The starting design was a 119-residue nanobody that rested its CDR2 loop against the strands of a bacterial carboxypeptidase regulatory-like domain-containing protein.

Target: MSTLLQQAPFFLLLLLFWQSPALGLTLSGVVIDDEETVAGVEIMLTDASNNVVLDSLYTNRKGAFRFSVKPGIFNIGAFKDEYAVNWSRGVAVKDTDISIRIEFTPKAFAEDPLSVSDDCE

Starting nanobody: QVQLQESGGGLVQAGGSLRLSCAASERISGTRFMGWYRQAPGKEREFVATILMGGYTLYADSVKGRFTISRDNAKNTVYLQMNSLKPEDTAVYYCAALIEEGGVPSTYWGQGTQVTVSS

Computed backbone of the complex, before any changes:
């Protein structure tokens, strides 16, 4: 009857009491297209190790986003129709808040497959 | 409690197709993603595909062009259509969902469904 497994609940309770609260380190940023902020961009936060999605939200009217994170290394995907997909990979948050700038490029400026210009008029 | 149930796995020959389904046991409100990961024996779990809140789809490079993720919001279900299967696609496939409780997001995992692709 007395086994280490029966004592596991006590250790689990101690670990819960000694776990740091959610840190509140901030990983934030702004999405920019040629110096203009871009609102309504879906921002996806993943861990960098196995790309597990941790959170997602939309940029506000100022093109800004903010995540509360624990220390770690993250990838940040930014998505909106009309724009090329943007990835910010390997974003490290260690012991201070981090802010990044995401440069968005409209799909209209992304190069389509090459077309050969001809002399026809 | 939200639980995720995968189905549709099985044994298939190379070049074949399977369709996986993942259903949430309860209604999920708010902004949520659902997606697919896989784990082969002796390897780390790797990302396969996800569908974002706005409907945009993302794929691992290894499955792009062969796999298609889709969602039925009315059924709280996500699907993974797997075409042109290869032996290296053999793995346990896991559904994952991001669910907020009290403003705190957490990732929930299904129990997994085995996909085996024979050559």
């Amino acid at each position: 009857m007395s086994t280490l497994l029966q004592q596991a609940p006590f250790f689990l309770l101690l670990l819960l009491f000694w776990q740091s609260p959610a840190l509140g380190l901030t990983l934030s940023g702004v999405v920019i297209d040629d110096e203009e902020t871009v609102a309504g961009v879906e921002i996806m936060l993943t861990d960098a190790s196995n790309n597990v999605v941790l959170d997602s939200l939309y940029t506000n009217r100022k093109g800004a986003f903010r995540f509360s994170v624990k220390p770690g290394i993250f990838n940040i995907g930014a998505f909106k129709d009309e724009y090329a997909v943007n990835w910010s990979r390997g974003v490290a948050v260690k012991d201070t808040d981090i802010s990044i700038r995401i440069e968005f490029t409209p799909k209209a400026f992304a190069e389509d497959p090459l077309s050969v210009s001809d002399d026809c008029e | 409690q939200v639980q995720l149930q995968e189905s549709g796995g099985g044994l298939v020959q190379a070049g074949g197709s399977l369709r996986l389904s993942c259903a949430a046991s309860e209604r999920i409100s708010g902004t949520r993603f659902m997606g697919w990961y896989r784990q082969a024996p002796g390897k780390e779990r790797e990302f396969v595909a996800t569908i974002l809140m706005g409907g945009y789809t993302l794929y691992a490079d290894s499955v792009k062009g062969r796999f298609t993720i889709s969602r039925d919001n009315a059924k709280n279900t996500v699907y993974l259509q797997m075409n042109s299967l290869k032996p290296e696609d053999t793995a346990v496939y896991y559904c994952a969902a991001l669910i907020e409780e009290g403003g705190v997001p957490s990732t929930y995992w299904g129990q997994g469904t085995q996909v085996t692709v024979s050559s």

Numbering runs sequentially along each chain, not by an antibody scheme. All structures and binding effects here came from computation rather than measurement.

CDR2 covered target E42 and the hydrophobic M44, F79 and W87, while CDR1, CDR3 and the framework met the target stretch from N51 to D55. Each round edited the best design so far, called the reference.

The first round changed L to W at position 52, where the leucine had touched target E42, M44 and F79. Predicted affinity went up, and the variant became the reference. Tryptophan kept those partners and added target G77, A78 and W87, probably covering enough hydrophobic surface to offset contacts lost by binder Y37 and L58.

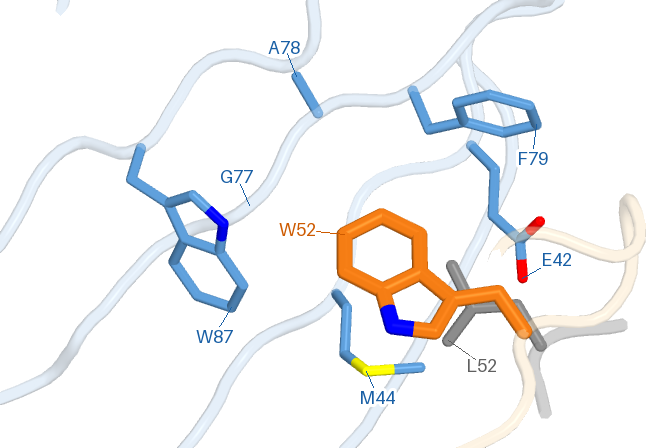
L to W at position 52 near target E42, M44, F79 and W87, with the old side chain gray, the new orange and target residues blue. Each close-up shows one of several predicted models, with close polar atoms joined by dashes; the text goes by what most predictions agree on, which may be fewer bonds.

Round two combined W to F at position 52 with Y to F at position 56, replacing that tryptophan and a tyrosine lying against target F79 and V85. One would expect this variant to bind far more weakly than the reference. No reliable pose emerged, so contacts could not explain the loss.

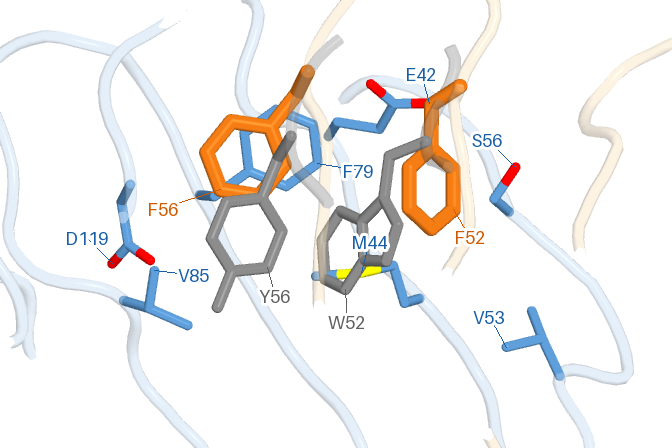
W to F at position 52 and Y to F at position 56, near target M44, F79 and V85.

Round three made M to T at position 34 and T to W at position 107. The methionine had no steady partner; the threonine touched target V52 and hydrogen-bonded to the V53 backbone. In simulations, the variant bound far less favorably. Its placement was uncertain, though tryptophan may have crowded a close backbone contact.

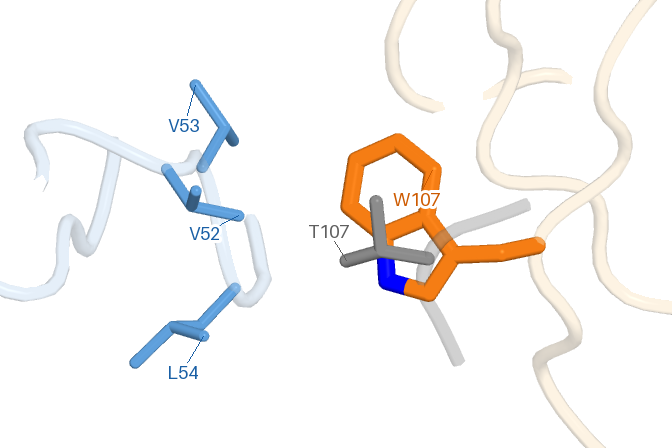
T to W at position 107, near target V52, V53 and L54.

Round four paired W to F at position 52, on the target patch around M44 and F79, with L to Y at position 98, against target L54 and D55. The edits were predicted to enhance affinity and were carried forward. The pose shifted: binder F52 met target E42, M44, V53 and S56, and binder Y98 touched target D55. Binder F33, T50 and Y56 gained contacts while Y37 and M53 lost some. Better overall seating seemed likely, though neither edit could be credited alone.

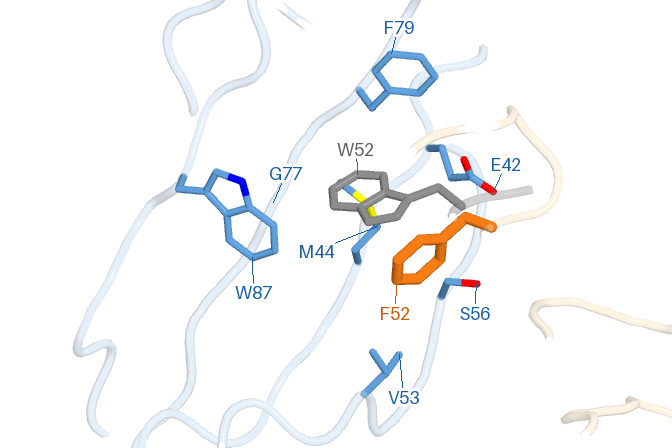
W to F at position 52, near target E42, M44, V53 and S56.

Round five made F to W at position 33 and Y to L at position 56. The phenylalanine had touched target V53 and D55; the tyrosine lay against target M44, F79 and V85 and hydrogen-bonded to W87. The edits rendered the nanobody a far less potent binder in the model. With no dependable pose, the cause stayed open.

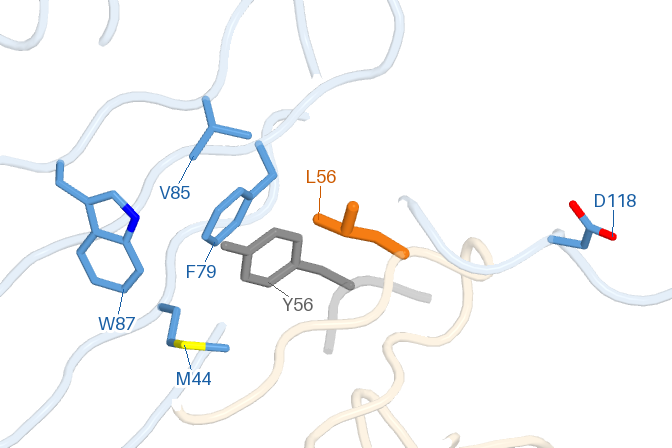
Y to L at position 56, near target M44, F79, V85 and W87.

Round six tried F to H at position 33, beside target V53 and D55, and G to A at position 54, whose backbone hydrogen-bonded to target E42. Computed binding was greatly weakened relative to the reference. The geometry was unresolved, but histidine may have been too polar for target V53.

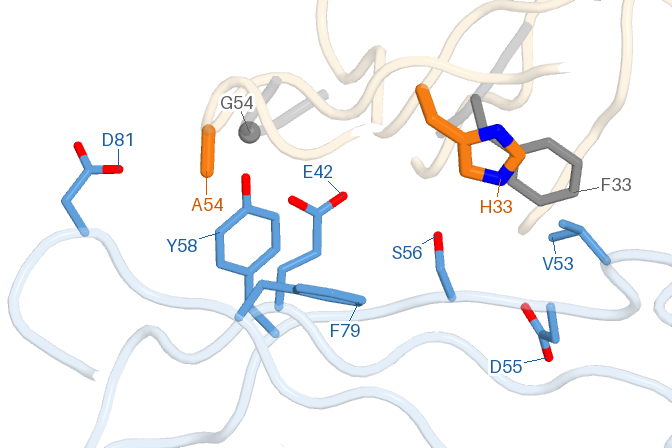
F to H at position 33 and G to A at position 54, near target E42, V53 and D55.

Round seven made M to R at position 53 and G to S at position 54, both backbone hydrogen-bond partners of target E42. Predicted affinity rose, giving a new reference. Arginine kept its backbone bond and leaned on target Y58, while serine hydrogen-bonded to target E42 and touched F79. A small donor and a nearby positive charge plausibly suited the glutamate, though their contributions were not separated.

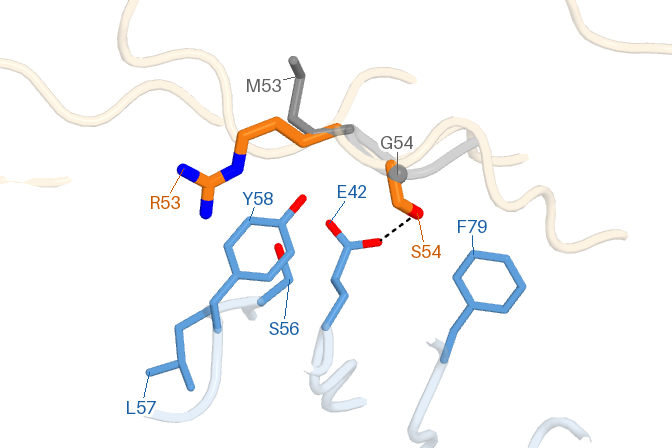
M to R at position 53 and G to S at position 54, near target E42, Y58 and F79.

Round eight changed F to I at position 33 and F to L at position 52. The first ring had covered target V53, L54 and D55, the second E42, M44, V53 and S56. Much weaker binding would be expected of this variant. The pose moved, both new side chains left target V53, and binder R32 lost its salt bridge to target D55, although binder Y98 gained a hydrogen bond there. The rings may have held the nanobody in register.

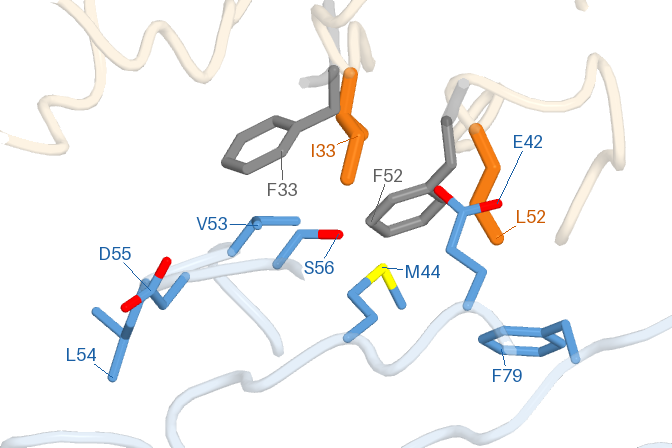
F to I at position 33 and F to L at position 52, near target M44, V53 and D55.

Round nine combined F to Q at position 33, over target V53 to D55, with L to I at position 58, against target W87. The simulated variant bound far less favorably and found no convincing pose. Losing the ring was a plausible cause, but isoleucine's different branching could also have mattered.

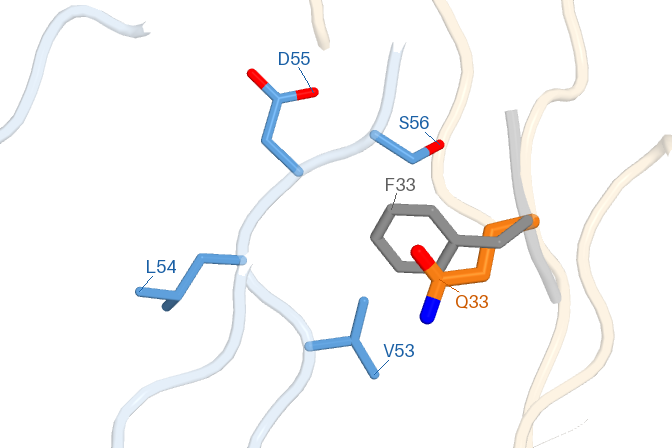
F to Q at position 33, laid onto the reference pose near target V53, L54 and D55.

Round ten made R to D at position 53 and S to K at position 54, replacing residues that together engaged target E42, Y58 and F79. The edits were predicted to reduce affinity sharply. No trustworthy structure resulted, but aspartate might have repelled target E42, and lysine might have been too long for the serine's place.

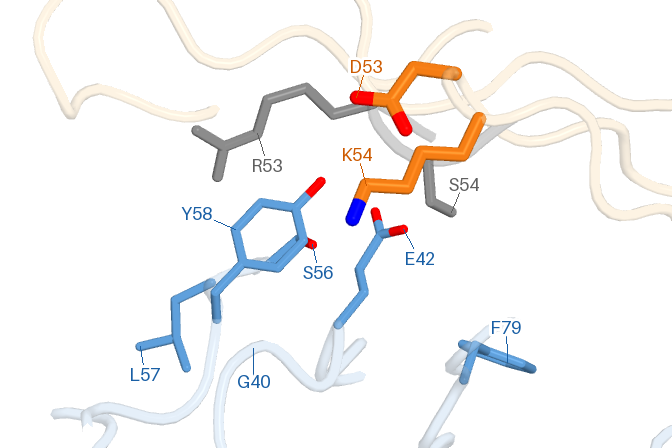
R to D at position 53 and S to K at position 54, near target E42, Y58 and F79.

Round eleven paired F to L at position 52, which spanned target M44 and V53, with Y to F at position 56, against target M44, F79 and V85. This left the modelled nanobody far less potent at binding. Leucine traded target V53 and S56 for F79, and the new phenylalanine lost target M44. Either loss could have contributed.

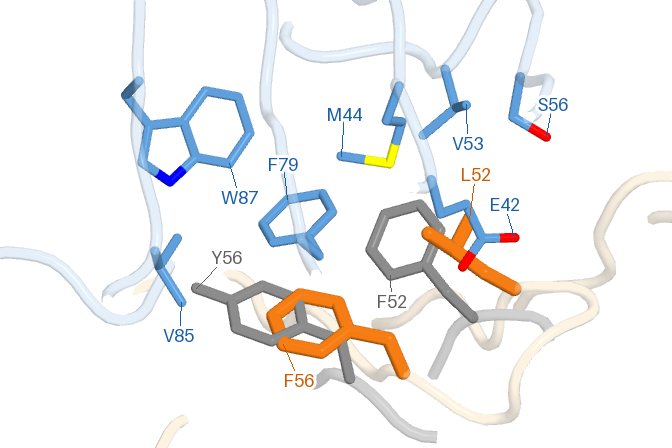
F to L at position 52 and Y to F at position 56, near target M44, V53 and F79.

Round twelve changed only R to T at position 32. The arginine had formed a salt bridge with target D55 and a hydrogen bond to the S56 backbone. Binding was computed to be much weakened, and the pose became uncertain. Threonine, short and uncharged, presumably could replace neither interaction.

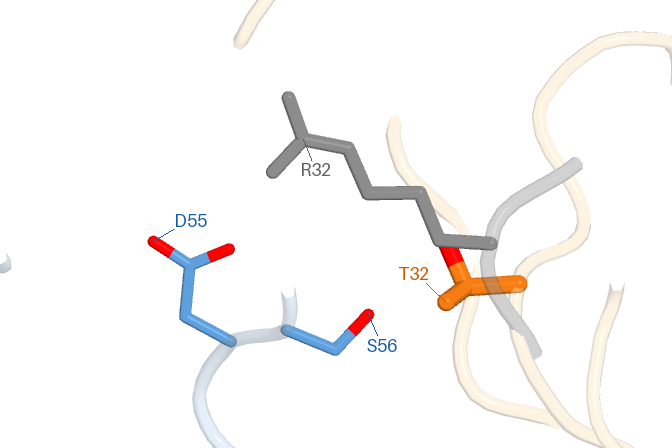
R to T at position 32, near target D55 and S56.

Round thirteen made F to H at position 33 and T to V at position 50, both in contact with target V53. Predicted affinity fell steeply. No clear pose was available to explain it, though the result echoed the earlier histidine variant.

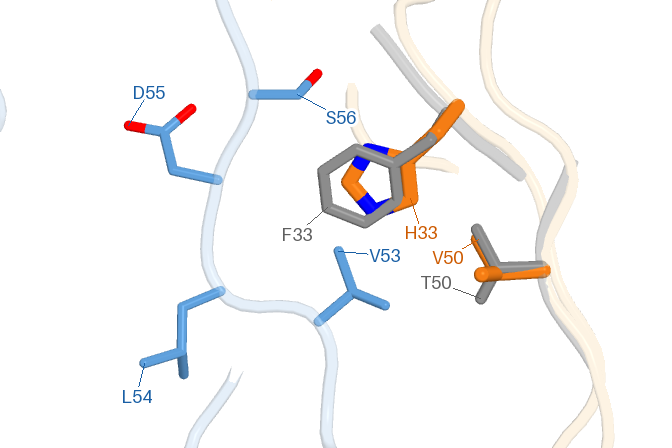
F to H at position 33 and T to V at position 50, laid onto the reference pose near target V53 and D55.

Round fourteen joined F to L at position 52, across target E42, M44, V53 and S56, with R to Q at position 53, against target Y58. One would expect far looser binding than the reference's. Leucine reached only target E42 and M44; glutamine kept the backbone bond to target E42 but lost Y58. Thinner packing was the likely cost.

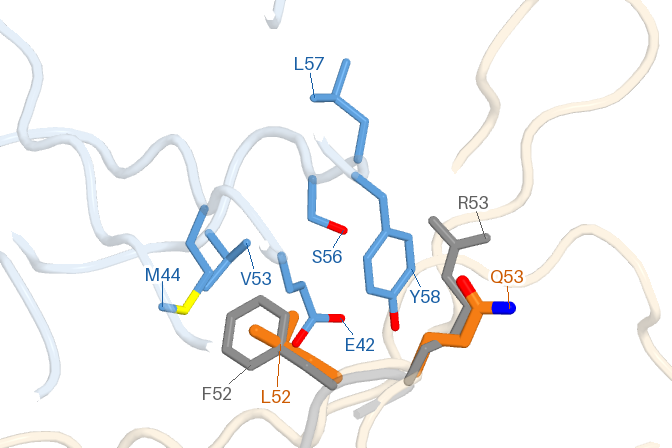
F to L at position 52 and R to Q at position 53, near target E42, V53 and Y58.

Round fifteen changed only F to V at position 52, removing the same ring from target E42, M44, V53 and S56. In simulations, binding was less favorable. Valine retained just the first two partners, and new contacts from binder F47, L58 and Y59 did not compensate, suggesting that the ring's reach mattered.

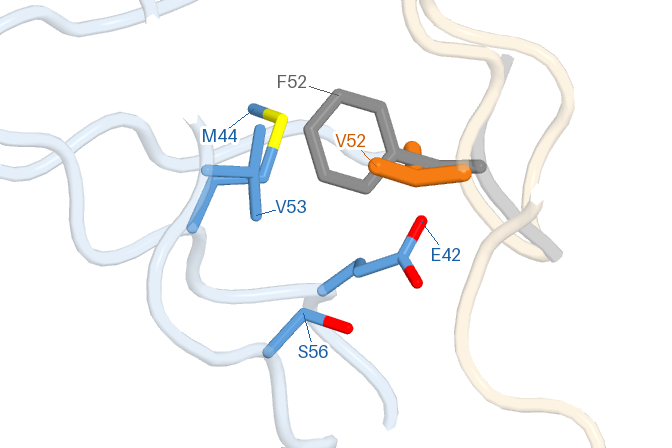
F to V at position 52, near target E42, M44, V53 and S56.

Round sixteen changed only F to N at position 33, over target V53, L54 and D55. The edit was predicted to reduce affinity greatly. The complex could not be placed reliably, but this isolated change suggested that a small amide could not supply the ring's broad nonpolar face.

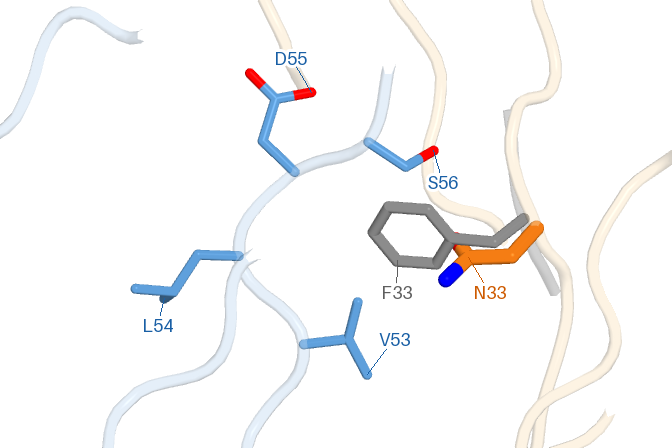
F to N at position 33, laid onto the reference pose near target V53, L54 and D55.

Round seventeen made S to F at position 29, which had no steady partner, and F to L at position 52, which bridged target M44 and V53. The pair rendered predicted binding far less potent. The pose shifted, binder F29 found no lasting contact, and leucine again missed target V53 and S56, making it the likelier cause.

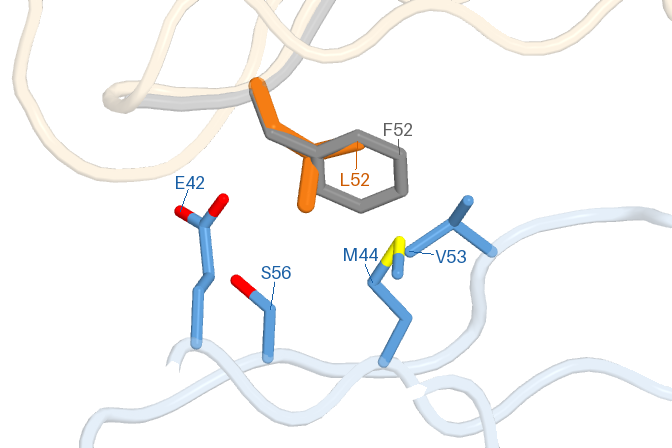
F to L at position 52, near target E42, M44, V53 and S56.

The best design was the reference from round seven: QVQLQESGGGLVQAGGSLRLSCAASERISGTRFMGWYRQAPGKEREFVATIFRSGYTLYADSVKGRFTISRDNAKNTVYLQMNSLKPEDTAVYYCAAYIEEGGVPSTYWGQGTQVTVSS

It carried L to F at position 52, M to R at position 53, G to S at position 54 and L to Y at position 98. Its interface was confidently modelled, and its predicted binding was far better than the starting design's.

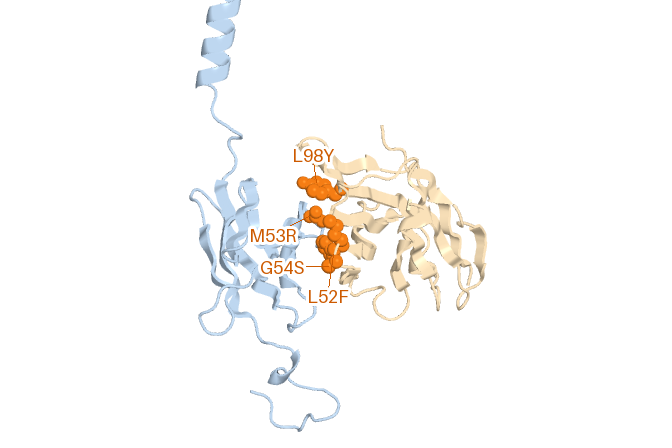
The final complex, with the target pale blue, the binder pale orange and the changed side chains as orange spheres.

For this target, the predictions favored aromatic packing flanked by polar partners for two acidic residues. Binder F33 and F52 shared target V53, while binder Y56 and L58 covered the hydrophobic patch of target M44, F79, V85 and W87. Target D55 was best served by a long cation at binder position 32, with Y98 alongside. Target E42 suited the backbone of binder R53 and a small hydrogen-bond donor at position 54. Single edits supported the choices at positions 32, 33 and 52; the others rested on paired edits. The predictions disfavored replacing binder R32 or F33 and putting an aliphatic residue at position 52, and, less certainly, giving up Y56 or placing an acid at position 53 beside a long side chain at 54.